# Reading a nanobody interface on a DsrE family protein, substitution by substitution

A phenylalanine at the end of a helix is the landmark of this binding site. It lies beside the last strand of the target, a DsrE family protein from a Chloroflexota bacterium, and a nanobody approaching this surface has to accommodate its aromatic ring. Around it are a mostly nonpolar helix face, a strand edge and a few polar loop residues.

The target chain reads: MKDSILFLINSQPASPNAARAFESALTLRADGHPITLFLLQDAVLTGLKGEGSQAGMLMGHIQCKGISVYALGEDLAMRGFTQTNLRDGICIADYAQMVDLFETHTRVIGAL

The nanobody at the outset reads: EVQLVESGGGLVQAGGSLRLSCVASGITLDDSPNAWYRQPPGNERDWVATIFLSLIFYADSVKGRFTVSRDNAKNTLYLQMNSLEPEDTATYYCWDHSNRIWGQGTLVTVSS

In silico complex, binder last:
């Protein structure tokens, strides 16, 4: 059984760490790992429509490869954003839902 | 032998404080999500707080009153509970994600 992996991403979209984390997630997904991304803090900006960073441009590929993407609602709301600002298919979640994801994944990687 | 052992529970009046400890043996808490949960009498186990690397998360019901921390040299997870309320009455458990183990629990009773 390959590990299921939860990525906690807190780097802003322009950070090299954000792009590298997304590329790592894609590589691991191609290797057969179930992958989930959870965006928090400034990383929620990566999920916005039209985000022009390398990480933001990778988001469509991420979703196309069956990687589930969540964004922390508290961090979106604090920055003035709602579901309508996010790319289609990104789920808004709270802390309790993030903790539930810990229980459904065998490995957690962060903070990236 | 791998185990987590909680201590520090007891009877306290509303408005009081307690500090819970969770000592790990046979494993290292570092690099793993560690969490506190609580189970009120007759109810389900509820998430309280999680610490993972530089990230710290709290349930809404305890924000501003509880502080989770970890002392890696002592391999110990802590929960500082201030401004305790009767609804904080529960058995408190620590959790280590990497090894999927629970402690035995420590009872906290908050009287009005």
């Amino acid at each position: 059984m390959k590990d299921s992996i939860l990525f906690l991403i807190n780097s802003q979209p322009a950070s090299p760490n954000a792009a590298r984390a997304f590329e790592s997630a894609l590589t691991l997904r191609a290797d057969g790992h179930p992958i989930t991304l959870f965006l928090l803090q400034d990383a929620v900006l990566t999920g916005l429509k039209g985000e022009g960073s390398q990480a933001g441009m990778l988001m469509g590929h991420i979703q196309c490869k069956g990687i589930s993407v969540y964004a922390l609602g508290e961090d979106l709301a604090m920055r003035g954003f709602t579901q309508t600002n996010l790319r289609d298919g990104i789920c808004i979640a709270d802390y309790a839902q993030m903790v539930d994801l810990f229980e459904t994944h065998t490995r957690v990687i962060g903070a990236l | 032998e791998v185990q987590l052992v909680e201590s520090g529970g007891g009877l306290v009046q509303a408005g009081g404080s307690l500090r819970l400890s969770c000592v790990a043996s046979g494993i290292t808490l570092d690099d793993s999500p560690n969490a506190w949960y609580r189970q009120p009498p007759g109810n389900e186990r509820d998430w309280v707080a999680t610490i993972f690397l530089s990230l710290i998360f709290y349930a809404d019901s305890v924000k501003g009153r509880f502080t989770v921390s970890r002392d890696n040299a002592k391999n110990t997870l802590y929960l500082q509970m201030n401004s305790l309320e009767p609804e904080d009455t529960a058995t408190y458990y620590c959790w280590d994600h990497s090894n999927r183990i629970w402690g035995q629990g420590t009872l906290v009773t908050v009287s009005s």

All structures and binding effects described here were computed by models, and none of them is a laboratory result. Whether any of these nanobodies binds in reality is unknown. Residues are numbered sequentially along each chain, so the nanobody positions do not follow a standard antibody scheme.

The landmark is the target's Phe102. In the starting model, the binder's Pro33 (CDR1), Thr50 (CDR2) and His97 (CDR3) all touched it. Elsewhere in CDR2, Phe52 lay against Leu8, Val108 and Gly110, Leu55 reached Leu8, Leu40 and Ala111, and Phe57 met Leu40, Tyr95 and Met98. Framework residues contributed too: Trp47 packed against the helix, Tyr37 hydrogen-bonded to Glu103, and Lys63 formed a salt bridge with Glu74. The CDR3 residues His97 and Arg100 hydrogen-bonded to the target's backbone.

Each mutant below was built on the running best, which at first was the starting design.

## L53I

Given L53I, the binder was predicted to bind the target no differently. Position 53 is in CDR2, near the target's last strand. Leu53 made only marginal contact with the target's Gly110 and Ala111, and Ile53 did the same. The likely reason is that the two side chains are equally nonpolar and similar in size. The running best was unchanged.

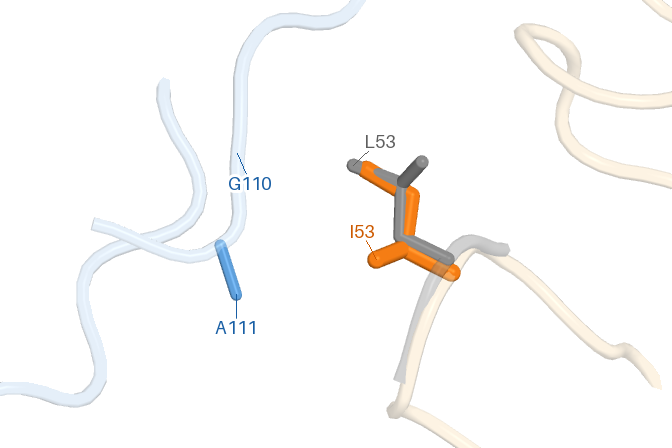
L53I in close-up beside the target's Gly110 and Ala111, with the old side chain gray, the new one orange and the target's residues blue. Throughout, dashed lines are the polar contacts of just the one model drawn; the text goes by what most predictions agree on, which may be fewer bonds.

## F52G

The predicted effect of F52G on binding, judged against the running best, was a large reduction. Phe52 is a CDR2 residue that lay across the target's Leu8, Val108 and Gly110. The glycine mutant gave no complex model that could be trusted, so its contacts cannot be described. A reasonable inference is that removing the aromatic side chain left the nonpolar patch uncovered. Phe52 stayed in the running best.

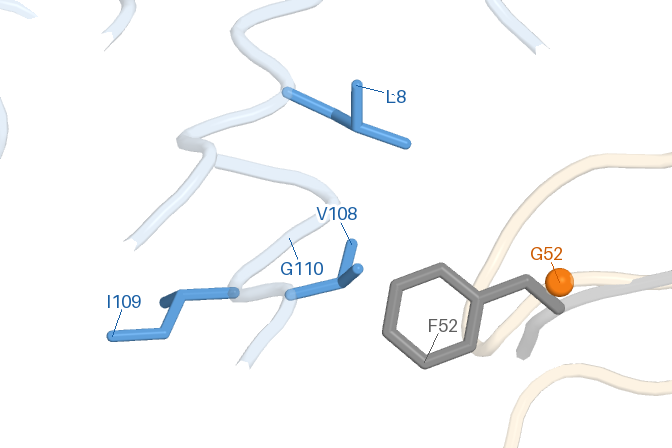
F52G, with the variant laid onto the earlier design's pose, near the target's Leu8, Val108, Ile109 and Gly110.

## S54N

For S54N, the takeaway was that predicted binding held steady. Ser54, also in CDR2, had no lasting contact with the target. Asn54 brushed against Ala111, and the binder's His97 picked up packing on Val108 in the same model. Neither change shifted the prediction, perhaps because a polar side chain gains little from a glancing touch on alanine. The substitution was not carried forward.

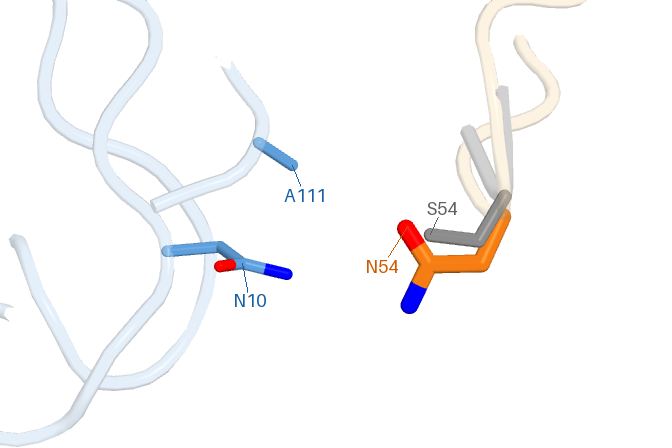
S54N in close-up, with the target's Asn10 and Ala111.

## F57R

F57R had a marked predicted consequence for complex formation with the target: a large loss. Phe57, toward the end of CDR2, packed on the target's Leu40, Tyr95 and Met98. With arginine there, the modelling did not settle on a dependable complex, so no new contacts can be assigned. The probable problem is a positive charge placed where a nonpolar ring had been sitting among largely nonpolar neighbors. The running best kept Phe57.

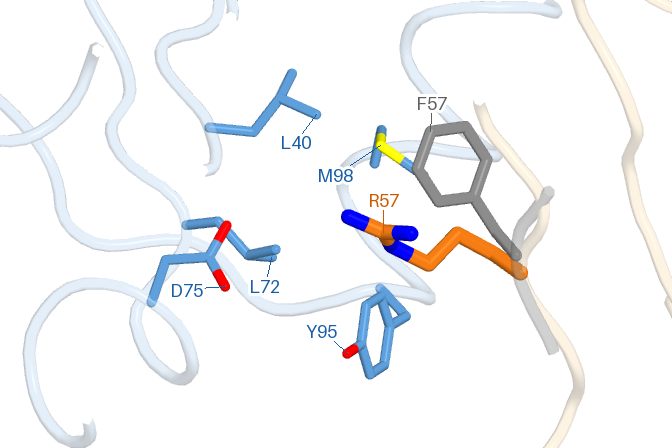
F57R in close-up, with the target's Leu40, Leu72, Asp75, Tyr95 and Met98.

## T50M

The binder with T50M was predicted to bind the target more avidly than the running best. Thr50 sits at the start of CDR2, where it packed on the target's Phe102. Met50 kept that contact and added Val99, one turn back along the same helix. The binder's Phe52 also came to pack on Phe102 and His97 on Arg107, while Asp60 ended up near Glu74, a pairing of like charges that would not be expected to help. The gain probably reflects the longer, more nonpolar side chain covering more of the helix. T50M was carried forward, and the mutants that follow contained Met50.

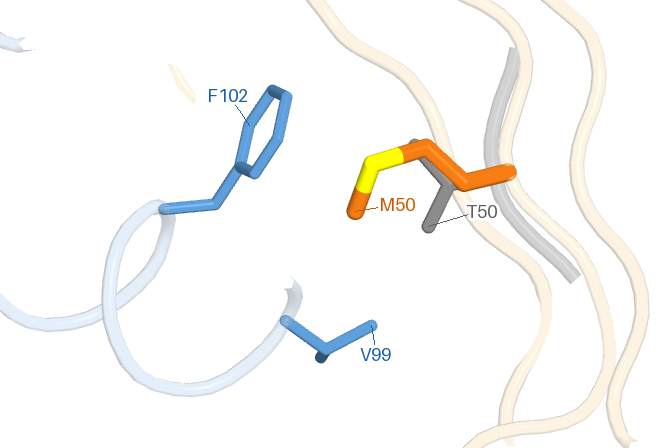
T50M in close-up, with the target's Val99 and Phe102.

## P33Q

Given P33Q, the binder was predicted to bind the target far worse. Pro33, in CDR1, packed on the target's Phe102 and Val108. Gln33 held no stable contact with the target. Other contacts went as well: Met50 with Val99, Leu55 with Ala111, and His97 with Arg107. A polar side chain seems poorly suited to this nonpolar spot, although the wider losses mean that the effect may not be purely local. Pro33 was retained.

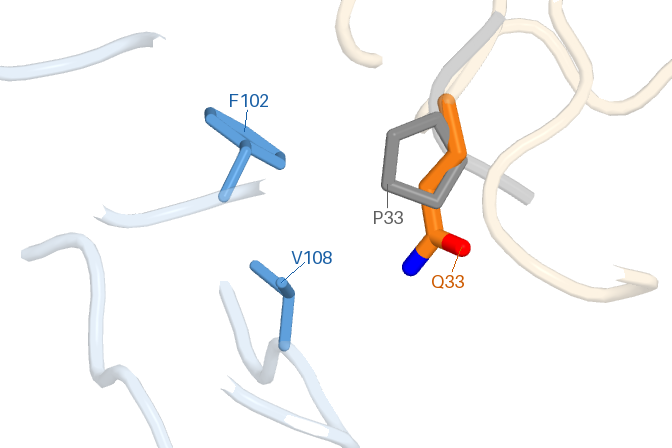
P33Q in close-up, with the target's Phe102 and Val108.

## H97Q

The predicted effect of H97Q on binding, judged against the running best, was an improvement. His97, in CDR3, hydrogen-bonded through its side chain to the backbone of the target's Phe102 and His105, and packed on Phe102, Arg107 and Val108. Gln97 kept both hydrogen bonds and the packing on Val108, but gave up the packing on Phe102 and Arg107.

Elsewhere, Tyr37 gained packing on Glu103, Phe52 on Ile109 and Leu53 on Gly110. Leu55 lost Ala111, and Asp60 no longer sat close to Glu74. The contacts do not single out a cause, but glutamine's ability to preserve the polar link is at least consistent with the result. H97Q joined T50M in the running best.

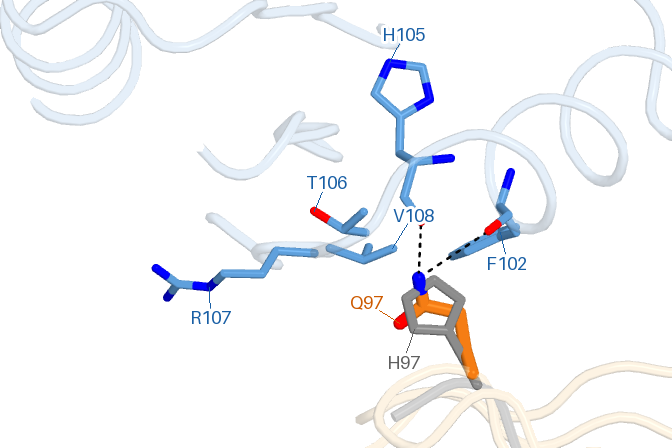
H97Q in close-up, with the target's Phe102, His105, Thr106, Arg107 and Val108.

## R100A

For R100A, the takeaway was that predicted binding held steady. The side chain of Arg100, in CDR3, hydrogen-bonded to the backbone of the target's Glu103 and His105. Ala100 had no stable contact at all. Losing two hydrogen bonds without a penalty suggests that they contributed little net benefit in the model, possibly because arginine must give up favorable contact with water to make them. The running best kept Arg100.

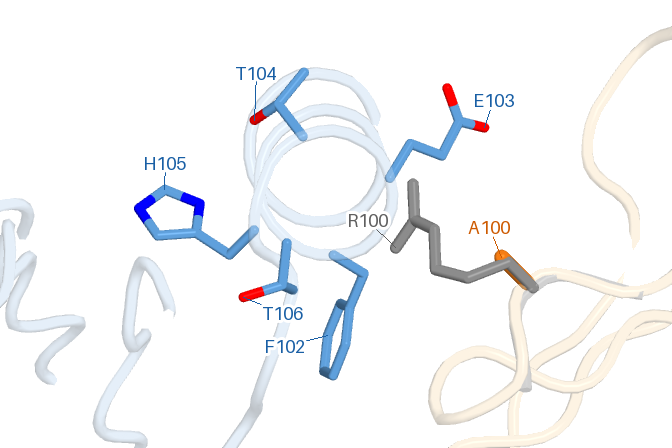
R100A in close-up, with the target's Phe102, Glu103, Thr104, His105 and Thr106.

## L55E

L55E had a clear predicted consequence for complex formation with the target: a large loss. By this stage Leu55, in CDR2, packed on the target's Leu40 and Leu112. Glu55 exchanged that packing for a hydrogen bond to Gln41. Gln97 gained packing on Phe102, while Phe52 lost Ile109. The likely explanation is that one hydrogen bond did not repay the cost of putting a charged group in a leucine-lined site. Leu55 stayed.

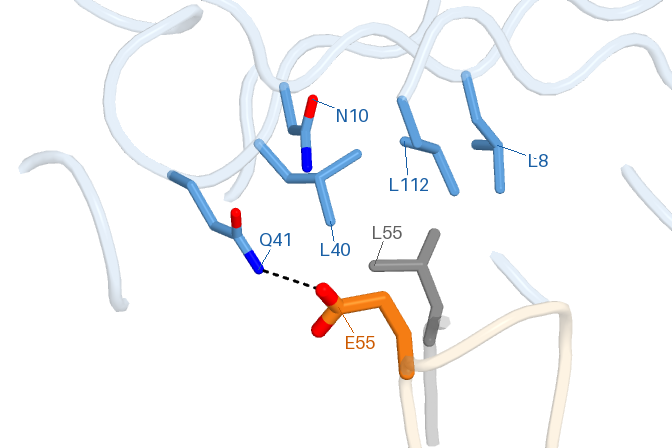
L55E in close-up, with the target's Leu8, Asn10, Leu40, Gln41 and Leu112.

## L55H

The binder with L55H was predicted to bind the target far less avidly than the running best. Here the packing of Leu55 on the target's Leu40 and Leu112 gave way to faint contact with Asn10, Gln41 and Ala111. Histidine is more polar than leucine, which probably makes it a poor replacement against those two leucines. This substitution was also left out.

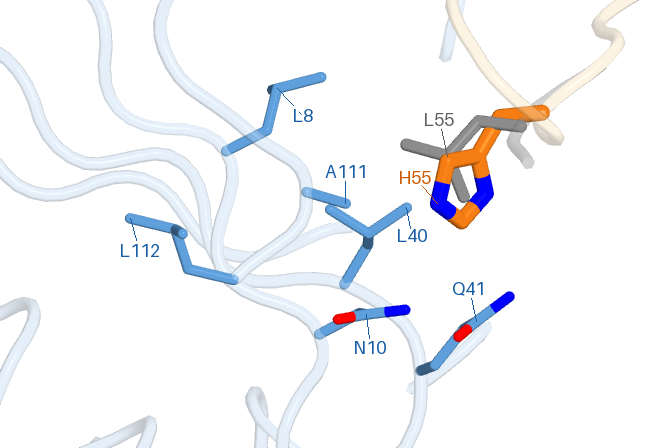
L55H in close-up, with the target's Leu8, Asn10, Leu40, Gln41, Ala111 and Leu112.

## L55Y

Given L55Y, the binder was predicted to bind the target worse, though the drop was not among the large ones. Tyr55 kept the packing on the target's Leu40, added Leu8 and Asn10, and formed a hydrogen bond to Asn10. It lost Leu112. Gln97 gained packing on Phe102, and Phe52 lost Ile109. By contact alone this mutant looks well engaged, so the contacts do not explain the decline. The larger, partly polar ring may simply fit less well than leucine. Leu55 remained in place.

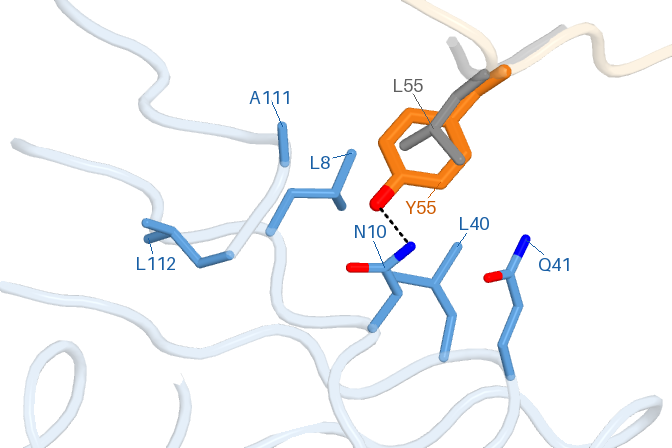
L55Y in close-up, with the target's Leu8, Asn10, Leu40, Gln41, Ala111 and Leu112.

## P33A

The predicted effect of P33A on binding, judged against the running best, was an improvement. Pro33 packed on the target's Phe102 and Val108, whereas Ala33 touched only Phe102. Gln97 gained packing on Phe102 at the same time. One inference is that a smaller nonpolar residue in CDR1 leaves neighboring side chains more room around the phenylalanine. P33A was carried forward, so the running best now combined Ala33, Met50 and Gln97.

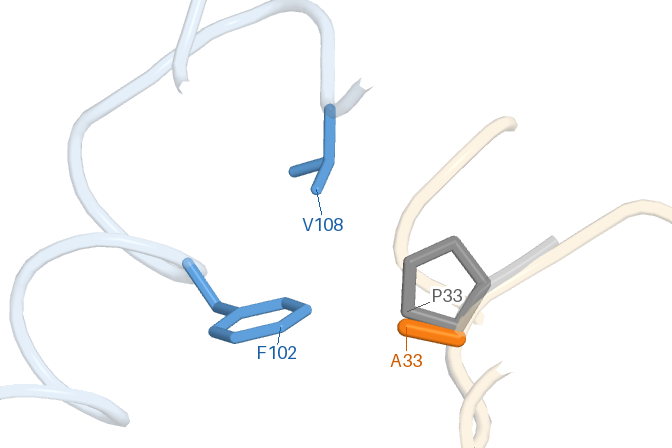
P33A in close-up, with the target's Phe102 and Val108.

## Q97G

For Q97G, the takeaway was that predicted binding deteriorated sharply. Gln97 packed on the target's Phe102 and Val108, and its side chain hydrogen-bonded to the backbone of His105. Gly97 had no stable contact with the target. With no side chain, glycine could supply neither the packing nor the hydrogen bond, which probably accounts for much of the loss. Gln97 was kept.

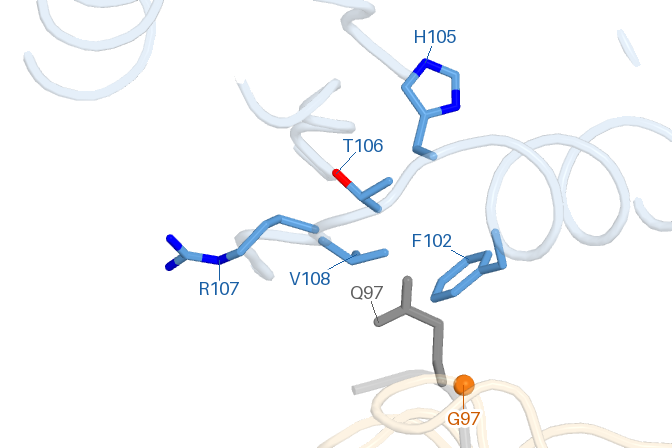
Q97G in close-up, with the target's Phe102, His105, Thr106, Arg107 and Val108.

## S54D

S54D had little predicted consequence for complex formation with the target: no real difference. Ser54 grazed the target's Leu112, and so did Asp54. The added negative charge apparently mattered little at a position with so slight a contact. The running best was unchanged.

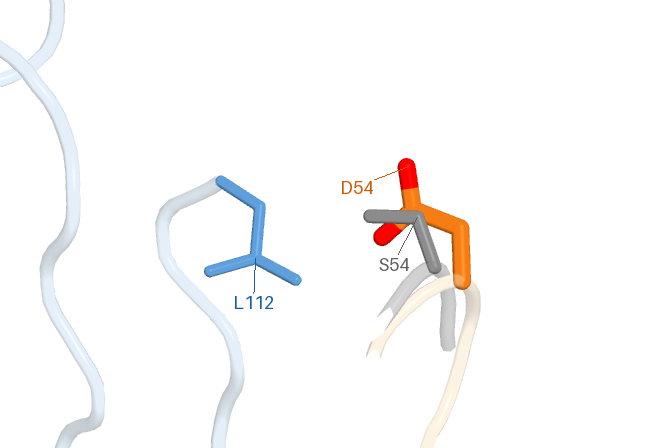
S54D in close-up, with the target's Leu112.

## Q97V

The binder with Q97V was predicted to bind the target far less avidly than the running best. Val97 still packed on the target's Phe102, but the contact with Val108 and the hydrogen bond to the backbone of His105 were gone. Valine's side chain is nonpolar and cannot form that hydrogen bond, a likely contributor to the loss. Gln97 was retained again.

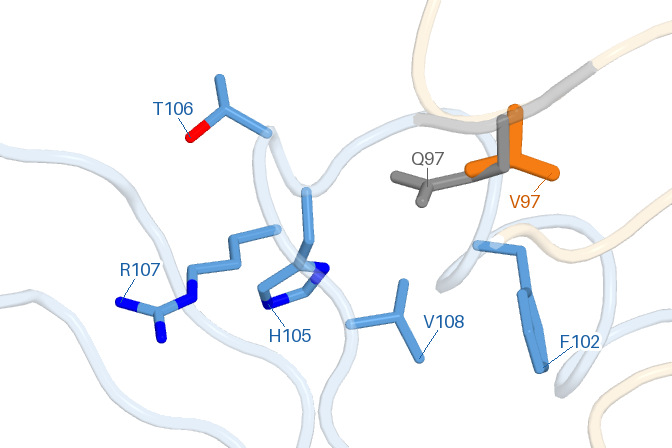
Q97V in close-up, with the target's Phe102, His105, Thr106, Arg107 and Val108.

## S98R

Given S98R, the binder was predicted to bind the target no differently. Position 98 follows Gln97 in CDR3, yet neither Ser98 nor Arg98 held a stable contact with the target. A charge that does not engage the surface would be expected to have little effect. Ser98 stayed.

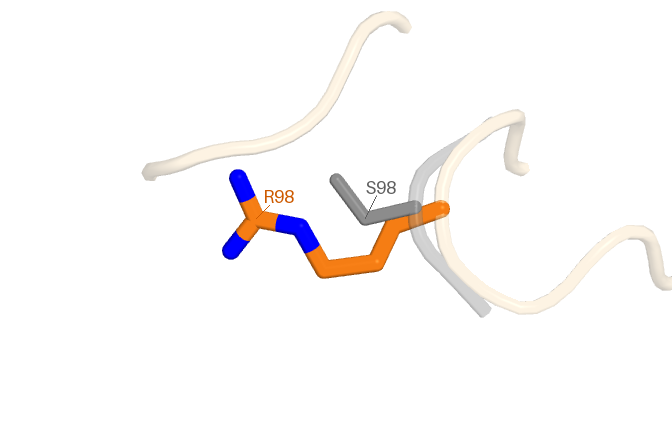
S98R in close-up, with no target residue close enough to be drawn.

## L53I, revisited

The predicted effect of L53I on binding, judged against the updated running best, was neutral. Leu53 now packed on the target's Gly110 and Leu112, and Ile53 kept only Leu112. The preserved nonpolar character probably explains why the lost glycine contact made no visible difference. Leu53 was kept.

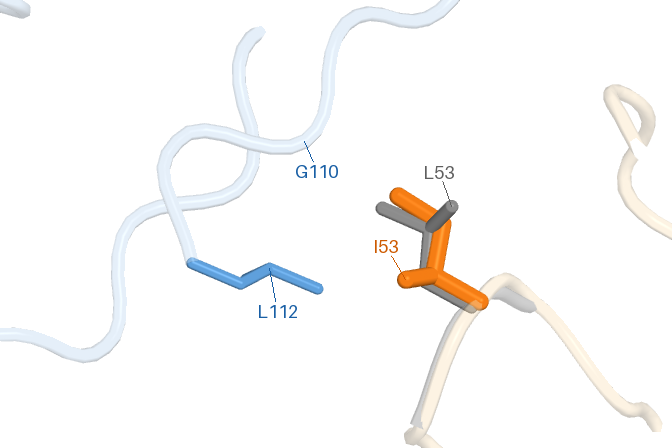
L53I in close-up, with the target's Gly110 and Leu112.

## N99D

For N99D, the takeaway was that predicted binding held steady. Asn99, in CDR3, had no stable contact with the target, and neither did Asp99. As at position 98, a change of charge away from the contact surface seems to have gone largely unnoticed. The substitution was not adopted.

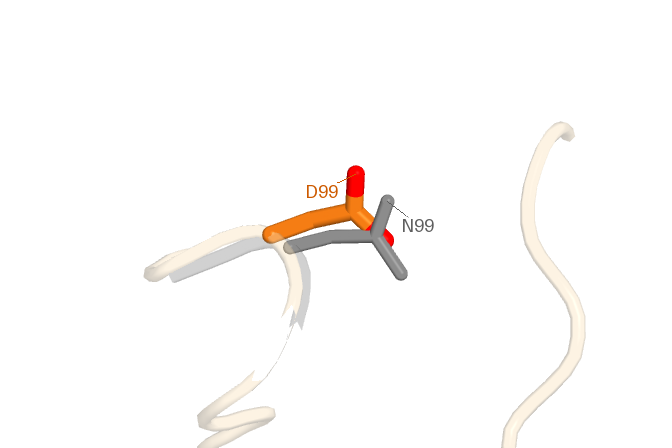
N99D in close-up, with no target residue close enough to be drawn.

## The overall best design

The best design overall carried T50M, H97Q and P33A, and was predicted to bind far better than the starting nanobody. The model of its interface was a confident one.

The final nanobody reads: EVQLVESGGGLVQAGGSLRLSCVASGITLDDSANAWYRQPPGNERDWVAMIFLSLIFYADSVKGRFTVSRDNAKNTLYLQMNSLEPEDTATYYCWDQSNRIWGQGTLVTVSS

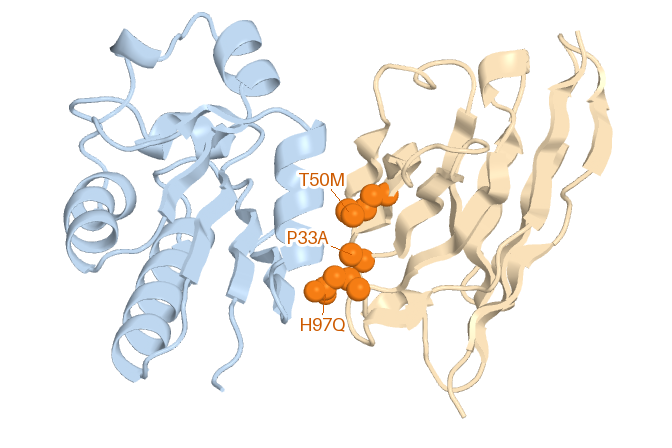
The whole final complex, with the target pale blue, the binder pale orange and the side chains that differ from the start shown as orange spheres.

## What this target wants from a binder

The predictions favor a largely nonpolar CDR2 laid across the target's helix and last strand. Phe52 and Phe57 appear to carry much of that surface. Each was tested with only one replacement, glycine and arginine respectively, so the results argue for keeping the aromatic rings without showing that nothing else would serve. At position 50, methionine was favored over threonine, consistent with broader nonpolar cover of Val99 and Phe102.

Position 55 favors leucine beside the target's Leu40 and Leu112. Glutamate and histidine were both strongly disfavored, and tyrosine less so, even though glutamate and tyrosine each formed a new hydrogen bond. A new polar contact there did not make up for replacing leucine.

Position 33, facing Phe102, favors a small nonpolar residue: alanine over proline, with glutamine strongly disfavored. The glutamine and alanine mutants were built on different backgrounds, so that ranking is indirect.

Position 97 favors a side chain that can both pack and hydrogen-bond to the target's backbone. Glutamine was preferred to histidine, while glycine and valine fell far behind. Hydrogen bonds are not valuable everywhere, though, since Arg100 lost its own without a predicted cost.

Positions 53, 54, 98 and 99 tolerated the few changes tried and may offer room for adjusting other properties. Tyr37, Trp47 and Trp95 also touch the target in the final model, but they were never varied, so their importance remains open. Above all, the predictions advise against placing charge at positions 55 or 57, stripping the side chain from 52 or 97, or trading nonpolar packing for a lone polar contact.